Q: The target is a GGDEF domain-containing protein from Actinomycetota, and the binder is a nanobody. I'll give both sequences, then ask about edits one step at a time.
Target: MEERLTYRGHENTLFSHDGIHDSQTHLAAPTYFYEQLKQEIALSDRTGEMFSLIRVIFNRSNNEGESVEAKIGAADILYFSEALKDLTRKQDCVARVGVNECVILVRARASNVEALLSRLLHSHKLTVENTLQISCATVEFAPGEKALTILNRLDAMSLSTR
Starting binder: QVQLQESGGGLVQAGGSLRLSCAKSGRTRRHSRAGWFRQAPGKEREFVAAIILYIGVANYADSVKGRFTILRDKGMNTAYLQMNSLEPEDTAVYYCAASSRRGSSVSEFSFWGQGTQVTVSS

Backbone model:
Amino acid sequence: MEERLTYRGHENTLFSHDGIHDSQTHLAAPTYFYEQLKQEIALSDRTGEMFSLIRVIFNRSNNEGESVEAKIGAADILYFSEALKDLTRKQDCVARVGVNECVILVRARASNVEALLSRLLHSHKLTVENTLQISCATVEFAPGEKALTILNRLDAMSLSTR
Amino acid sequence: QVQLQESGGGLVQAGGSLRLSCAKSGRTRRHSRAGWFRQAPGKEREFVAAIILYIGVANYADSVKGRFTILRDKGMNTAYLQMNSLEPEDTAVYYCAASSRRGSSVSEFSFWGQGTQVTVSS
């Protein structure tokens, strides 16, 4: 029996990139993001200016408890990527690091990050029009951290779901 | 207490392909990196590939670049190794490894599997 392609069982078919941009969404690819993160750390070490990382995960909303089989598909991916582009600035680095997961590099301290998170978590396009559920976590760069260290901190942070 | 176990090794003709998998038991804390190493008879264990599990950024030994691909297994918090265009010099015992540290040396990885034999015949 041939294995059938499903987006859950074949995440690589729903998540591919050319090392610079994600092929579906044109968001930054993981390799490009990692290089940008290293550059930002070097800049922050020199200037003292802080930056933050935001982890964002999108899932289907379970409005009635009936959509347990609802899964992230290609249309959802395009929708959340458009919402992220609309809600961020060009100087922000928005990367897709998984099927339904993005990381945002924001050259800002916690207060500016809070404003961005508030706009994202209350986005009408994500929460009303498309019923996507948003989970996120944030870390602010600590001087002396290396790229792997801050990424590990972000990955370990508890997610806040809205 | 973490145990890693490789699978997918075997005998293959030159030019062939194999995919190695790594299973993790003991349900330990999450690792930040997964890697693959190999050891040919009479040689020291050498780096093959590693990947940052959270963001999927990979690096490779020069000898396998373009032929091997390391892929995340997010469910197991480990990585597969897809080996294409295999050559007789790829013959070795292959080990999966896990780490929370940076670097590509054997000393940067704290958790190891028992190894799986890959033999490439001409």
């Amino acid at each position: 029996m041939e294995e059938r392609l499903t987006y859950r069982g074949h995440e690589n078919t729903l998540f591919s990139h050319d090392g610079i941009h994600d092929s579906q969404t044109h968001l930054a690819a993981p390799t490009y993001f990692y290089e940008q993160l290293k550059q930002e750390i070097a800049l922050s070490d020199r200037t003292g200016e802080m930056f933050s990382l935001i982890r964002v995960i999108f899932n289907r909303s379970n409005n009635e408890g009936e959509s347990v089989e609802a899964k992230i598909g290609a249309a959802d991916i395009l929708y959340f990527s458009e919402a992220l582009k609309d809600l961020t600035r060009k100087q922000d680095c928005v990367a897709r690091v998984g099927v339904n997961e993005c990381v945002i590099l924001v050259r800002a301290r916690a207060s500016n990050v809070e404003a961005l998170l508030s706009r994202l978590l209350h986005s009408h396009k994500l929460t009303v029009e498309n019923t996507l559920q948003i989970s996120c976590a944030t870390v602010e760069f600590a001087p002396g951290e290396k790229a792997l260290t801050i990424l590990n901190r972000l990955d370990a942070m508890s997610l806040s779901t809205r | 207490q973490v145990q890693l176990q490789e699978s997918g090794g075997g005998l293959v003709q030159a030019g062939g392909s194999l995919r190695l998998s790594c299973a993790k038991s003991g349900r330990t804390r999450r690792h930040s990196r997964a890697g693959w190493f190999r050891q040919a008879p009479g040689k020291e264990r050498e780096f093959v590939a590693a990947i940052i599990l959270y963001i999927g950024v990979a690096n490779y030994a020069d000898s396998v670049k373009g032929r091997f691909t390391i892929l995340r297994d997010k469910g197991m918090n480990t990585a597969y190794l897809q080996m294409n265009s295999l050559e007789p010099e790829d013959t070795a015992v292959y080990y999966c490894a896990a780490s929370s540290r940076r670097g590509s040396s054997v000393s940067e990885f704290s958790f190891w599997g028992q190894g799986t034999q890959v033999t490439v015949s001409s």
How does the starting design sit?

A: Residues are numbered sequentially along each chain as shown. Every structure here, and every verdict on binding, is computed rather than measured in an experiment. In the model, CDR2 does much of the work. The binder's Ile52, Ile55 and Val57 lie against a greasy patch that includes the target's Tyr34, Val97, Leu148 and Leu151, with Val57 also touching Pro30. Beside them, the binder's Tyr54 hydrogen-bonds to the target's Arg55 and Glu101 and rests on Val103, Leu151 and Asp155. Arg33 in CDR1 and Arg102 in CDR3 both lean on the target's Leu148. From the framework, Lys74 forms a salt bridge with the target's Glu101, and Arg72 hydrogen-bonds to the backbone of its Val97. This design is the first template.

Q: Step 1 pairs p.Ser32Ala in CDR1 with p.Ile52Leu in CDR2. If both went into the binder, would the complex be more or less stable?

A: Less stable, by prediction, so the template stays as it was. Ser32 had only a glancing contact with the target's Asn152, while Ile52 sat against Tyr34 and Leu148. The model can't place the edited binder reliably, so there are no new contacts to compare. Leucine is as greasy as isoleucine but branches differently, which may matter in a close fit. The pair doesn't show which edit does the harm.

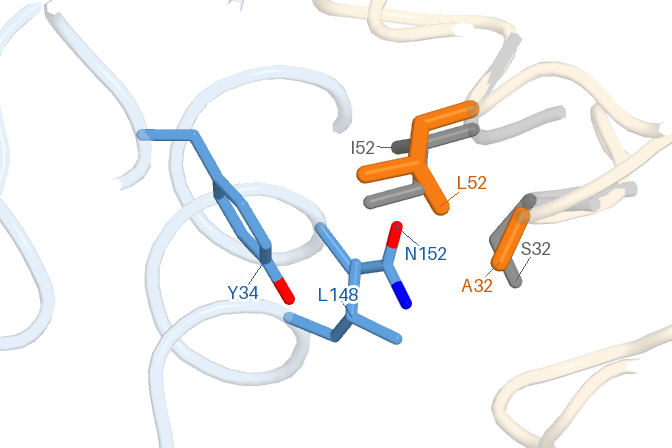
Close-up of p.Ser32Ala and p.Ile52Leu with the target's Tyr34, Leu148 and Asn152; old side chains are gray, new ones orange and target residues blue. Dashes in these pictures mark polar contacts in a single prediction; the discussion ignores those that don't recur across predictions.

Q: Step 2 combines p.Ser32Asn in CDR1, p.Tyr54Arg in CDR2 and p.Ser110Asp in CDR3. Were the binder to carry all three, how would it fare against the template?

A: Likely far worse than the template, which is kept. Ser110 had no steady contact to lose and Ser32 very little, but Tyr54 was bonded to the target's Arg55 and Glu101 and rested on several neighbors. No dependable placement emerges for the new side chains. One plausible problem is that Arg54 brings a positive charge towards the target's Arg55, although the three edits can't be separated.

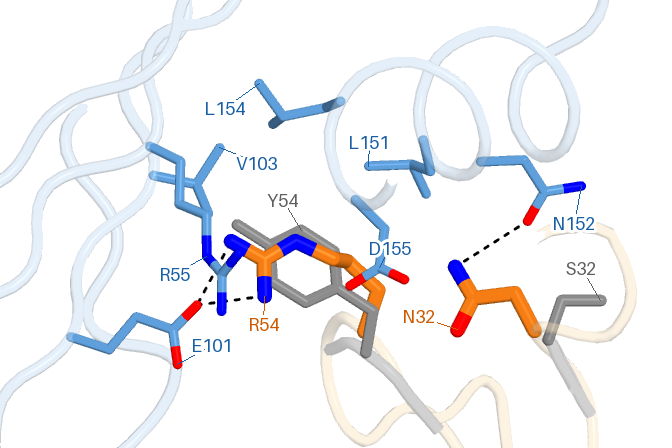
Close-up of p.Tyr54Arg and p.Ser32Asn with the target's Arg55, Glu101, Val103, Leu151, Asn152, Leu154 and Asp155.

Q: Step 3 is p.Ile55Val alone, in CDR2. Is it likely to make the binder stickier toward the target?

A: No, likely far less sticky, and the template stands. Ile55 touches the target's Tyr34, Val97 and Leu151. Valine is just as greasy but one carbon smaller, so it probably fills that space less well. The predicted drop is large for so small a change, and with no reliable pose for the variant, the contacts can't fully account for it.

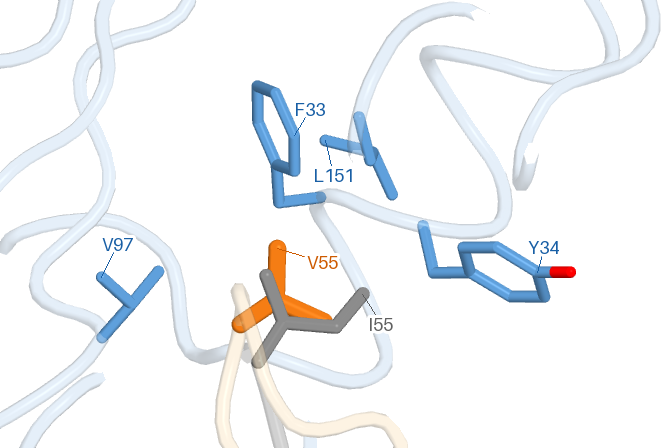
Close-up of p.Ile55Val with the target's Phe33, Tyr34, Val97 and Leu151.

Q: Step 4 joins two CDR2 edits, p.Tyr54Arg and p.Ile55Leu. Are they an upgrade over the template for binding?

A: No, they are predicted to be a steep downgrade, and neither is carried forward. Tyr54 held the target's Arg55 and Glu101, while Ile55 filled the space by Tyr34, Val97 and Leu151. The model again finds no trustworthy arrangement. Arg54 may suffer from like charge near the target's Arg55, but Leu55 could be at fault too.

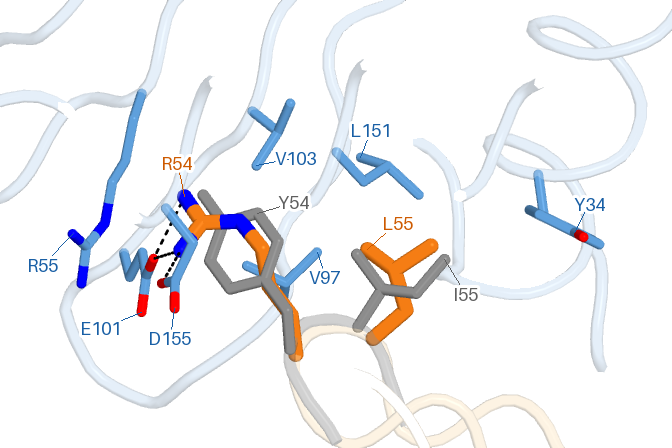
Close-up of p.Tyr54Arg and p.Ile55Leu with the target's Tyr34, Arg55, Val97, Glu101, Val103, Leu151 and Asp155.

Q: Step 5 is p.Ser32Ile alone, in CDR1. If it went into the binder, would the complex be more or less stable?

A: More stable, by prediction, and Ile32 joins the template. The serine only grazed the target's Asn152, whereas the isoleucine lies firmly against it. The likely reason is that a larger, greasier side chain covers more surface. The pose shifts as well: the binder's Val106 now meets the target's Leu148. There are costs, since Arg72 loses its bond to the backbone of Val97 and the binder's Arg30 comes near the like-charged Arg55.

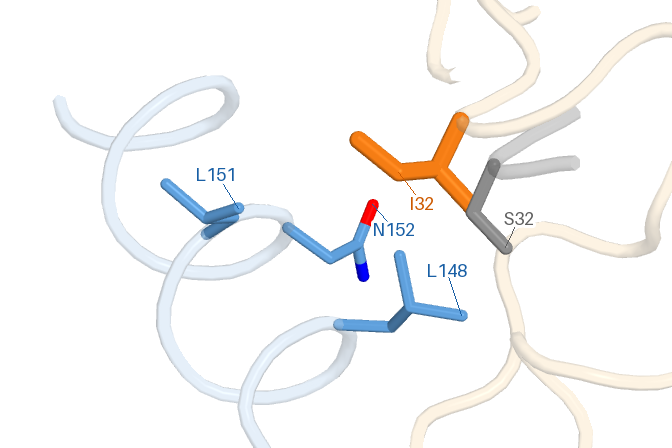
Close-up of p.Ser32Ile with the target's Leu148, Leu151 and Asn152.

Q: Step 6 brings p.Ile52Leu and p.Val57Phe in CDR2 together with p.Val106Leu in CDR3. Were the binder to carry them, how would it fare against the template?

A: Likely far worse than the template, which keeps its isoleucine and both valines. Ile52 touches the target's Tyr34 and Leu148, Val57 touches Pro30 and Tyr34, and Val106 touches Leu148 and Asn152. The variant has no reliable pose. All three replacements are greasy, so lost greasiness is not the issue; changed size and shape may be. Which edit matters most is unresolved.

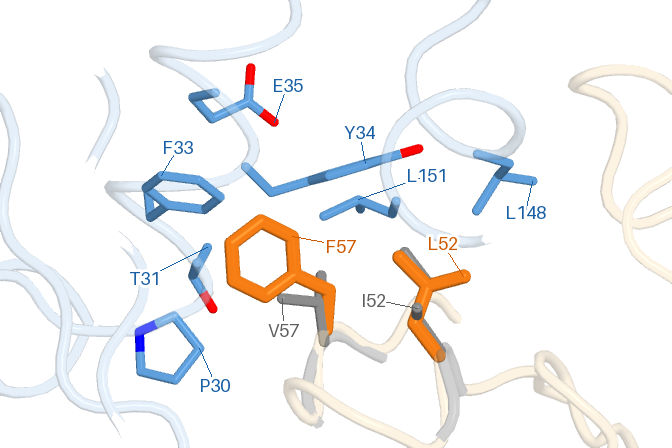
Close-up of p.Val57Phe and p.Ile52Leu, laid onto the earlier design's pose, with the target's Pro30, Thr31, Phe33, Tyr34, Glu35, Leu148 and Leu151.

Q: Step 7 combines p.Tyr54Phe in CDR2 with p.Arg101Asn and p.Val106Thr in CDR3. Is the trio likely to make the binder stickier toward the target?

A: Yes, likely stickier, and all three edits enter the template. On paper much is given up. Tyr54 loses its hydrogen bonds to the target's Arg55 and Glu101, and Arg101 loses its salt bridge with Asp155 and its bonds to Asn152, leaving Asn101 with a faint touch there. Thr106 keeps only Leu148. In return, Phe54 still covers Arg55, Val103, Leu151 and Asp155 and adds Leu154, while the shifted pose restores the bond from Arg72 to the backbone of Val97. The contacts don't clearly explain the gain, and no single edit can claim it.

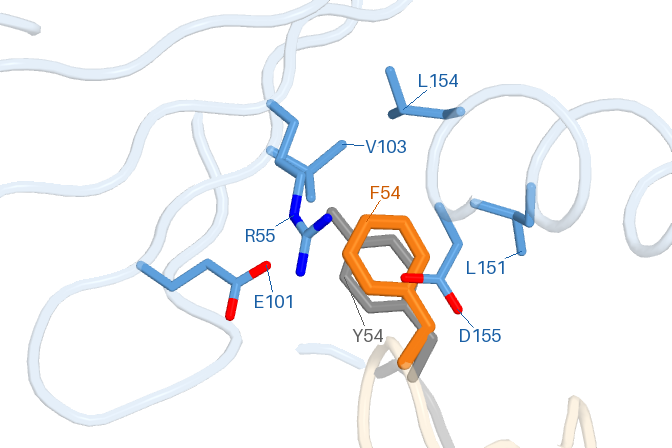
Close-up of p.Tyr54Phe with the target's Arg55, Glu101, Val103, Leu151, Leu154 and Asp155.

Q: Step 8 pairs p.Phe54Arg in CDR2 with p.Arg102Tyr in CDR3. Are they an upgrade over the template for binding?

A: No, a steep downgrade is predicted, and the template is unchanged. Phe54 was resting on the target's Arg55, Val103, Leu151, Leu154 and Asp155; Arg102 had no steady contact. The variant can't be placed with any assurance. Swapping an aromatic ring for a charged chain among those greasy neighbors is a likely cause, but Tyr102 changed at the same time.

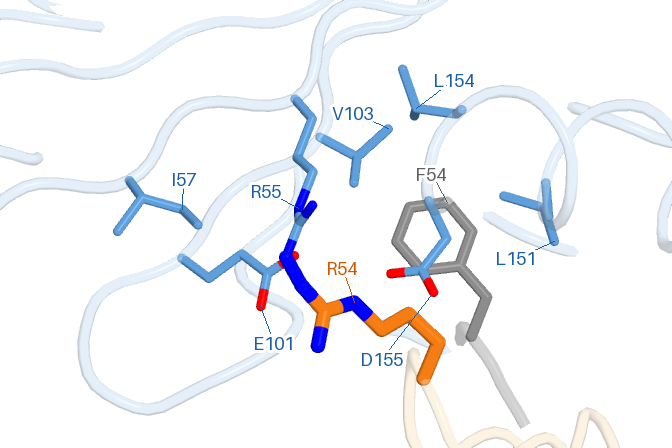
Close-up of p.Phe54Arg with the target's Arg55, Ile57, Glu101, Val103, Leu151, Leu154 and Asp155.

Q: Step 9 pairs two CDR3 edits, p.Arg102Tyr and p.Ser104Glu. If both went into the binder, would the complex be more or less stable?

A: More stable, by prediction, and both are carried forward. Arg102 had been idle; Tyr102 lies against the target's Leu148, Thr149 and Asn152 and hydrogen-bonds to Asn152. Ser104 had only brushed Thr149; Glu104 reaches the target's Tyr34, touching it and hydrogen-bonding to it. The pose shifts too. Two side chains that can both cover surface and form hydrogen bonds plausibly explain the gain, though the shares are unknown.

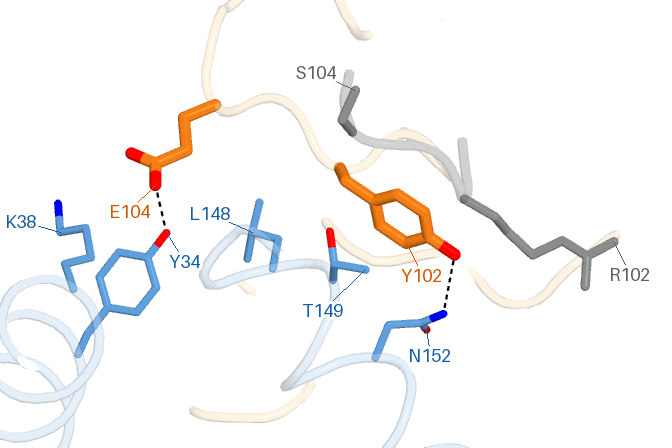
Close-up of p.Arg102Tyr and p.Ser104Glu, with the old binder laid onto the new pose, and the target's Tyr34, Lys38, Leu148, Thr149 and Asn152.

Q: Step 10 is p.Ile55Phe alone, in CDR2. Were the binder to carry it, how would it fare against the template?

A: Likely far worse than the template, so Ile55 stays. It still touches the target's Tyr34, Val97 and Leu151, and no reliable pose is found with phenylalanine there. The ring is probably too bulky for the space. Since the smaller valine also did badly in step 3, the fit looks narrow in both directions.

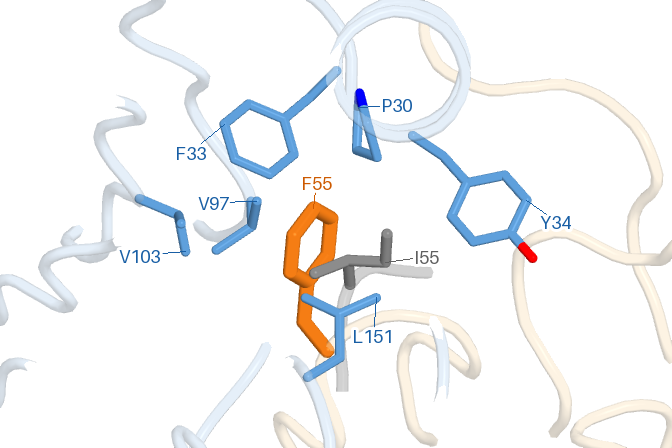
Close-up of p.Ile55Phe with the target's Pro30, Phe33, Tyr34, Val97, Val103 and Leu151.

Q: Step 11 is p.Glu104Trp alone, in CDR3. Is it likely to make the binder stickier toward the target?

A: No, likely far less sticky, and Glu104 is kept. Glutamate touched and hydrogen-bonded to the target's Tyr34; tryptophan finds no lasting partner. Nearby, Tyr102 loses its contact with Thr149 and its hydrogen bond to Asn152. Trp104 is large but has no carboxylate, so bulk apparently can't replace what the acid provided.

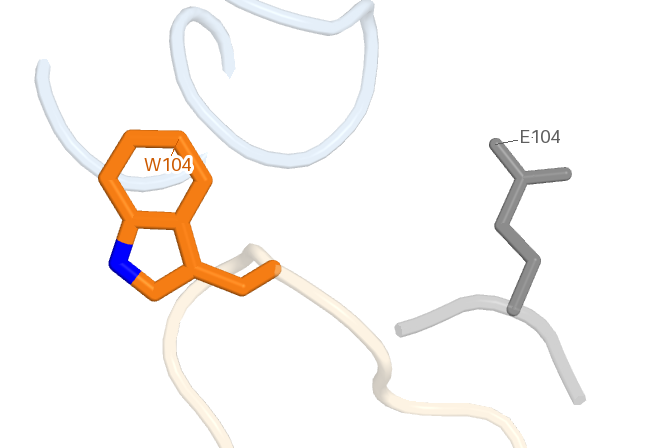
Close-up of p.Glu104Trp, with the old binder laid onto the new pose; no target residue is close enough to be drawn.

Q: Step 12 is p.Phe54Val alone, in CDR2. Is it an upgrade over the template for binding?

A: No, it is predicted to be a steep downgrade, and Phe54 stays. Valine keeps the target's Leu151 and Asp155 but gives up Arg55, Val103 and Leu154. Other contacts go too: Arg30 with Ala156, Ile55 with Tyr34, and Tyr102 with Thr149. Valine is greasy but small and has no ring, so it probably covers too little here.

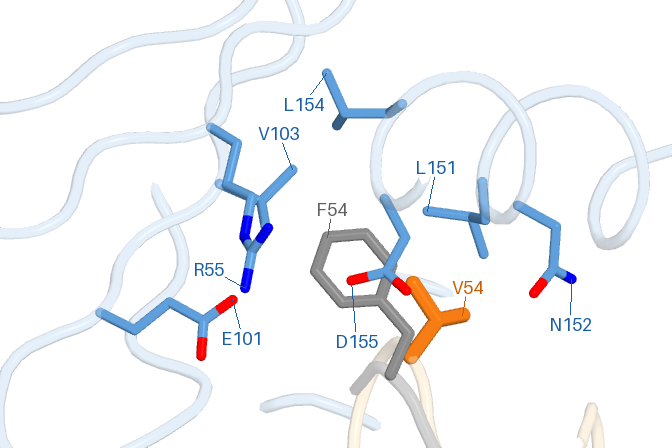
Close-up of p.Phe54Val with the target's Arg55, Glu101, Val103, Leu151, Asn152, Leu154 and Asp155.

Q: Step 13 is p.Glu104Pro alone, in CDR3. If it went into the binder, would the complex be more or less stable?

A: Less stable, by prediction, so the template holds. Proline makes no steady contact, and both the touch and the hydrogen bond to the target's Tyr34 disappear. Its side chain has no polar group to form that bond, which likely accounts for at least part of the loss.

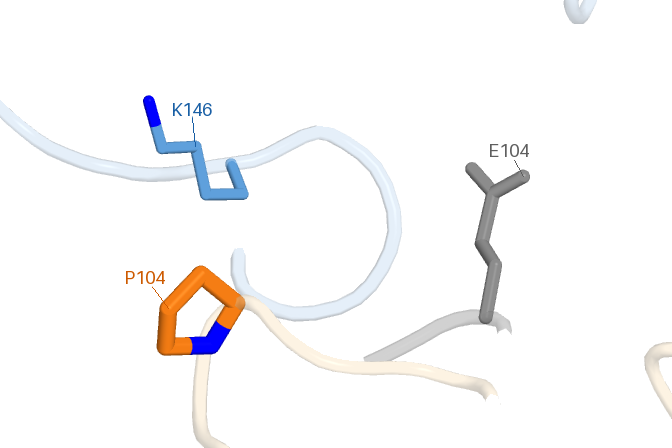
Close-up of p.Glu104Pro, with the old binder laid onto the new pose, and the target's Lys146.

Q: Step 14 is p.Glu104Asp alone, at the same CDR3 position. Were the binder to carry it, how would it fare against the template?

A: Likely worse than the template, and Glu104 remains. Aspartate keeps the negative charge and the hydrogen bond to the target's Tyr34, but no longer lies against that ring. It is one carbon shorter, so reach probably matters as well as charge.

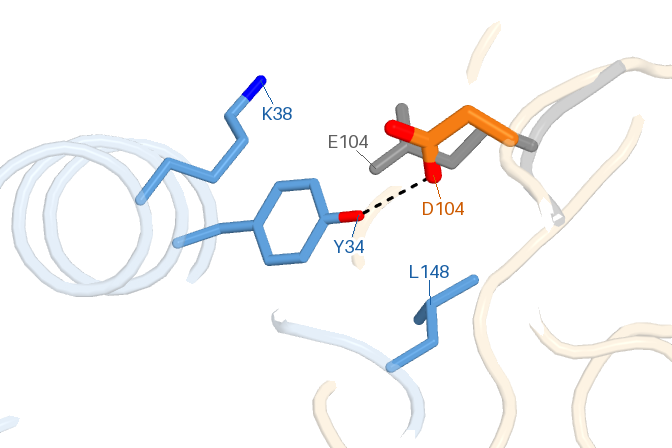
Close-up of p.Glu104Asp with the target's Tyr34, Lys38 and Leu148.

Q: Step 15 pairs p.Arg33Lys in CDR1 with p.Ile55Val in CDR2. Is the pair likely to make the binder stickier toward the target?

A: No, likely far less sticky, and neither edit is kept. Arg33 had only a light touch on the target's Leu148, which lysine loses. Val55 keeps Val97 and Leu151 but loses Tyr34. In CDR3, Tyr102 drops its hydrogen bond to Asn152, and Glu104 lets go of Tyr34 altogether. Valine's smaller size is a likely contributor, as it also fared badly alone in step 3, but Lys33 may add to the harm.

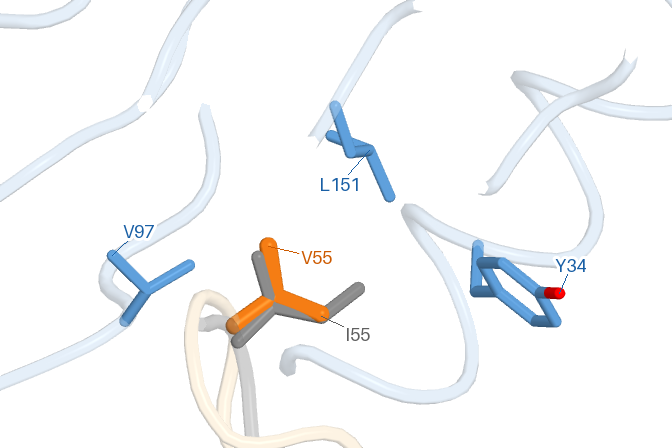
Close-up of p.Ile55Val with the target's Tyr34, Val97 and Leu151.

Q: Which design comes out on top, and how does it compare with the start?

A: The template left standing after step 9 is the overall best, and it is predicted to bind far better than the starting design. It carries p.Ser32Ile, p.Tyr54Phe, p.Arg101Asn, p.Arg102Tyr, p.Ser104Glu and p.Val106Thr.
Final binder: QVQLQESGGGLVQAGGSLRLSCAKSGRTRRHIRAGWFRQAPGKEREFVAAIILFIGVANYADSVKGRFTILRDKGMNTAYLQMNSLEPEDTAVYYCAASSNYGESTSEFSFWGQGTQVTVSS

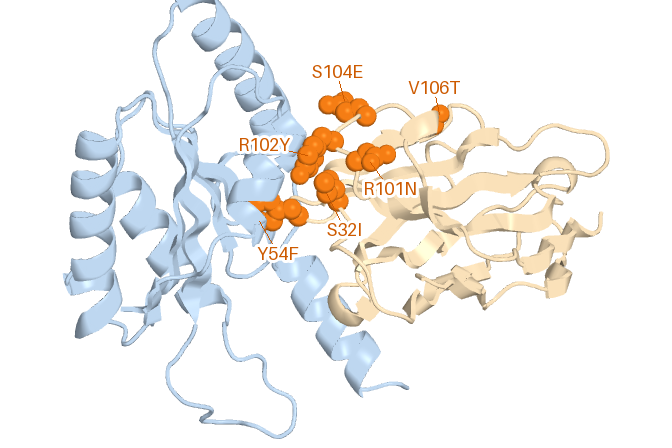
The whole final complex, with the target pale blue, the binder pale orange and the side chains that differ from the start as orange spheres.

Q: So what does this target want from a binder?

A: The predictions favor a snug, greasy CDR2 flanked by side chains that can also form hydrogen bonds. Position 55 wants isoleucine, set against the target's Tyr34, Val97 and Leu151: valine and phenylalanine each fail alone, and leucine fails alongside another edit. Position 54 wants an aromatic ring over Arg55, Val103 and Leu151. Valine is far worse there, and arginine is best avoided, though it was only tried in company. Ile52 and Val57 are worth keeping, with the same caution, because their replacements were never tested alone.

In CDR1, a greasy isoleucine at position 32 is favored beside the target's Asn152 and Leu148, while Arg30 forms a salt bridge with Asp155 in the final model. In CDR3, glutamate at position 104 suits the target's Tyr34 better than aspartate, proline or tryptophan, so both the acid and its reach seem to count. Tyrosine at 102 looks useful against Leu148, Thr149 and Asn152, but it was gained together with Glu104. The value of Asn101 and Thr106 on their own remains open.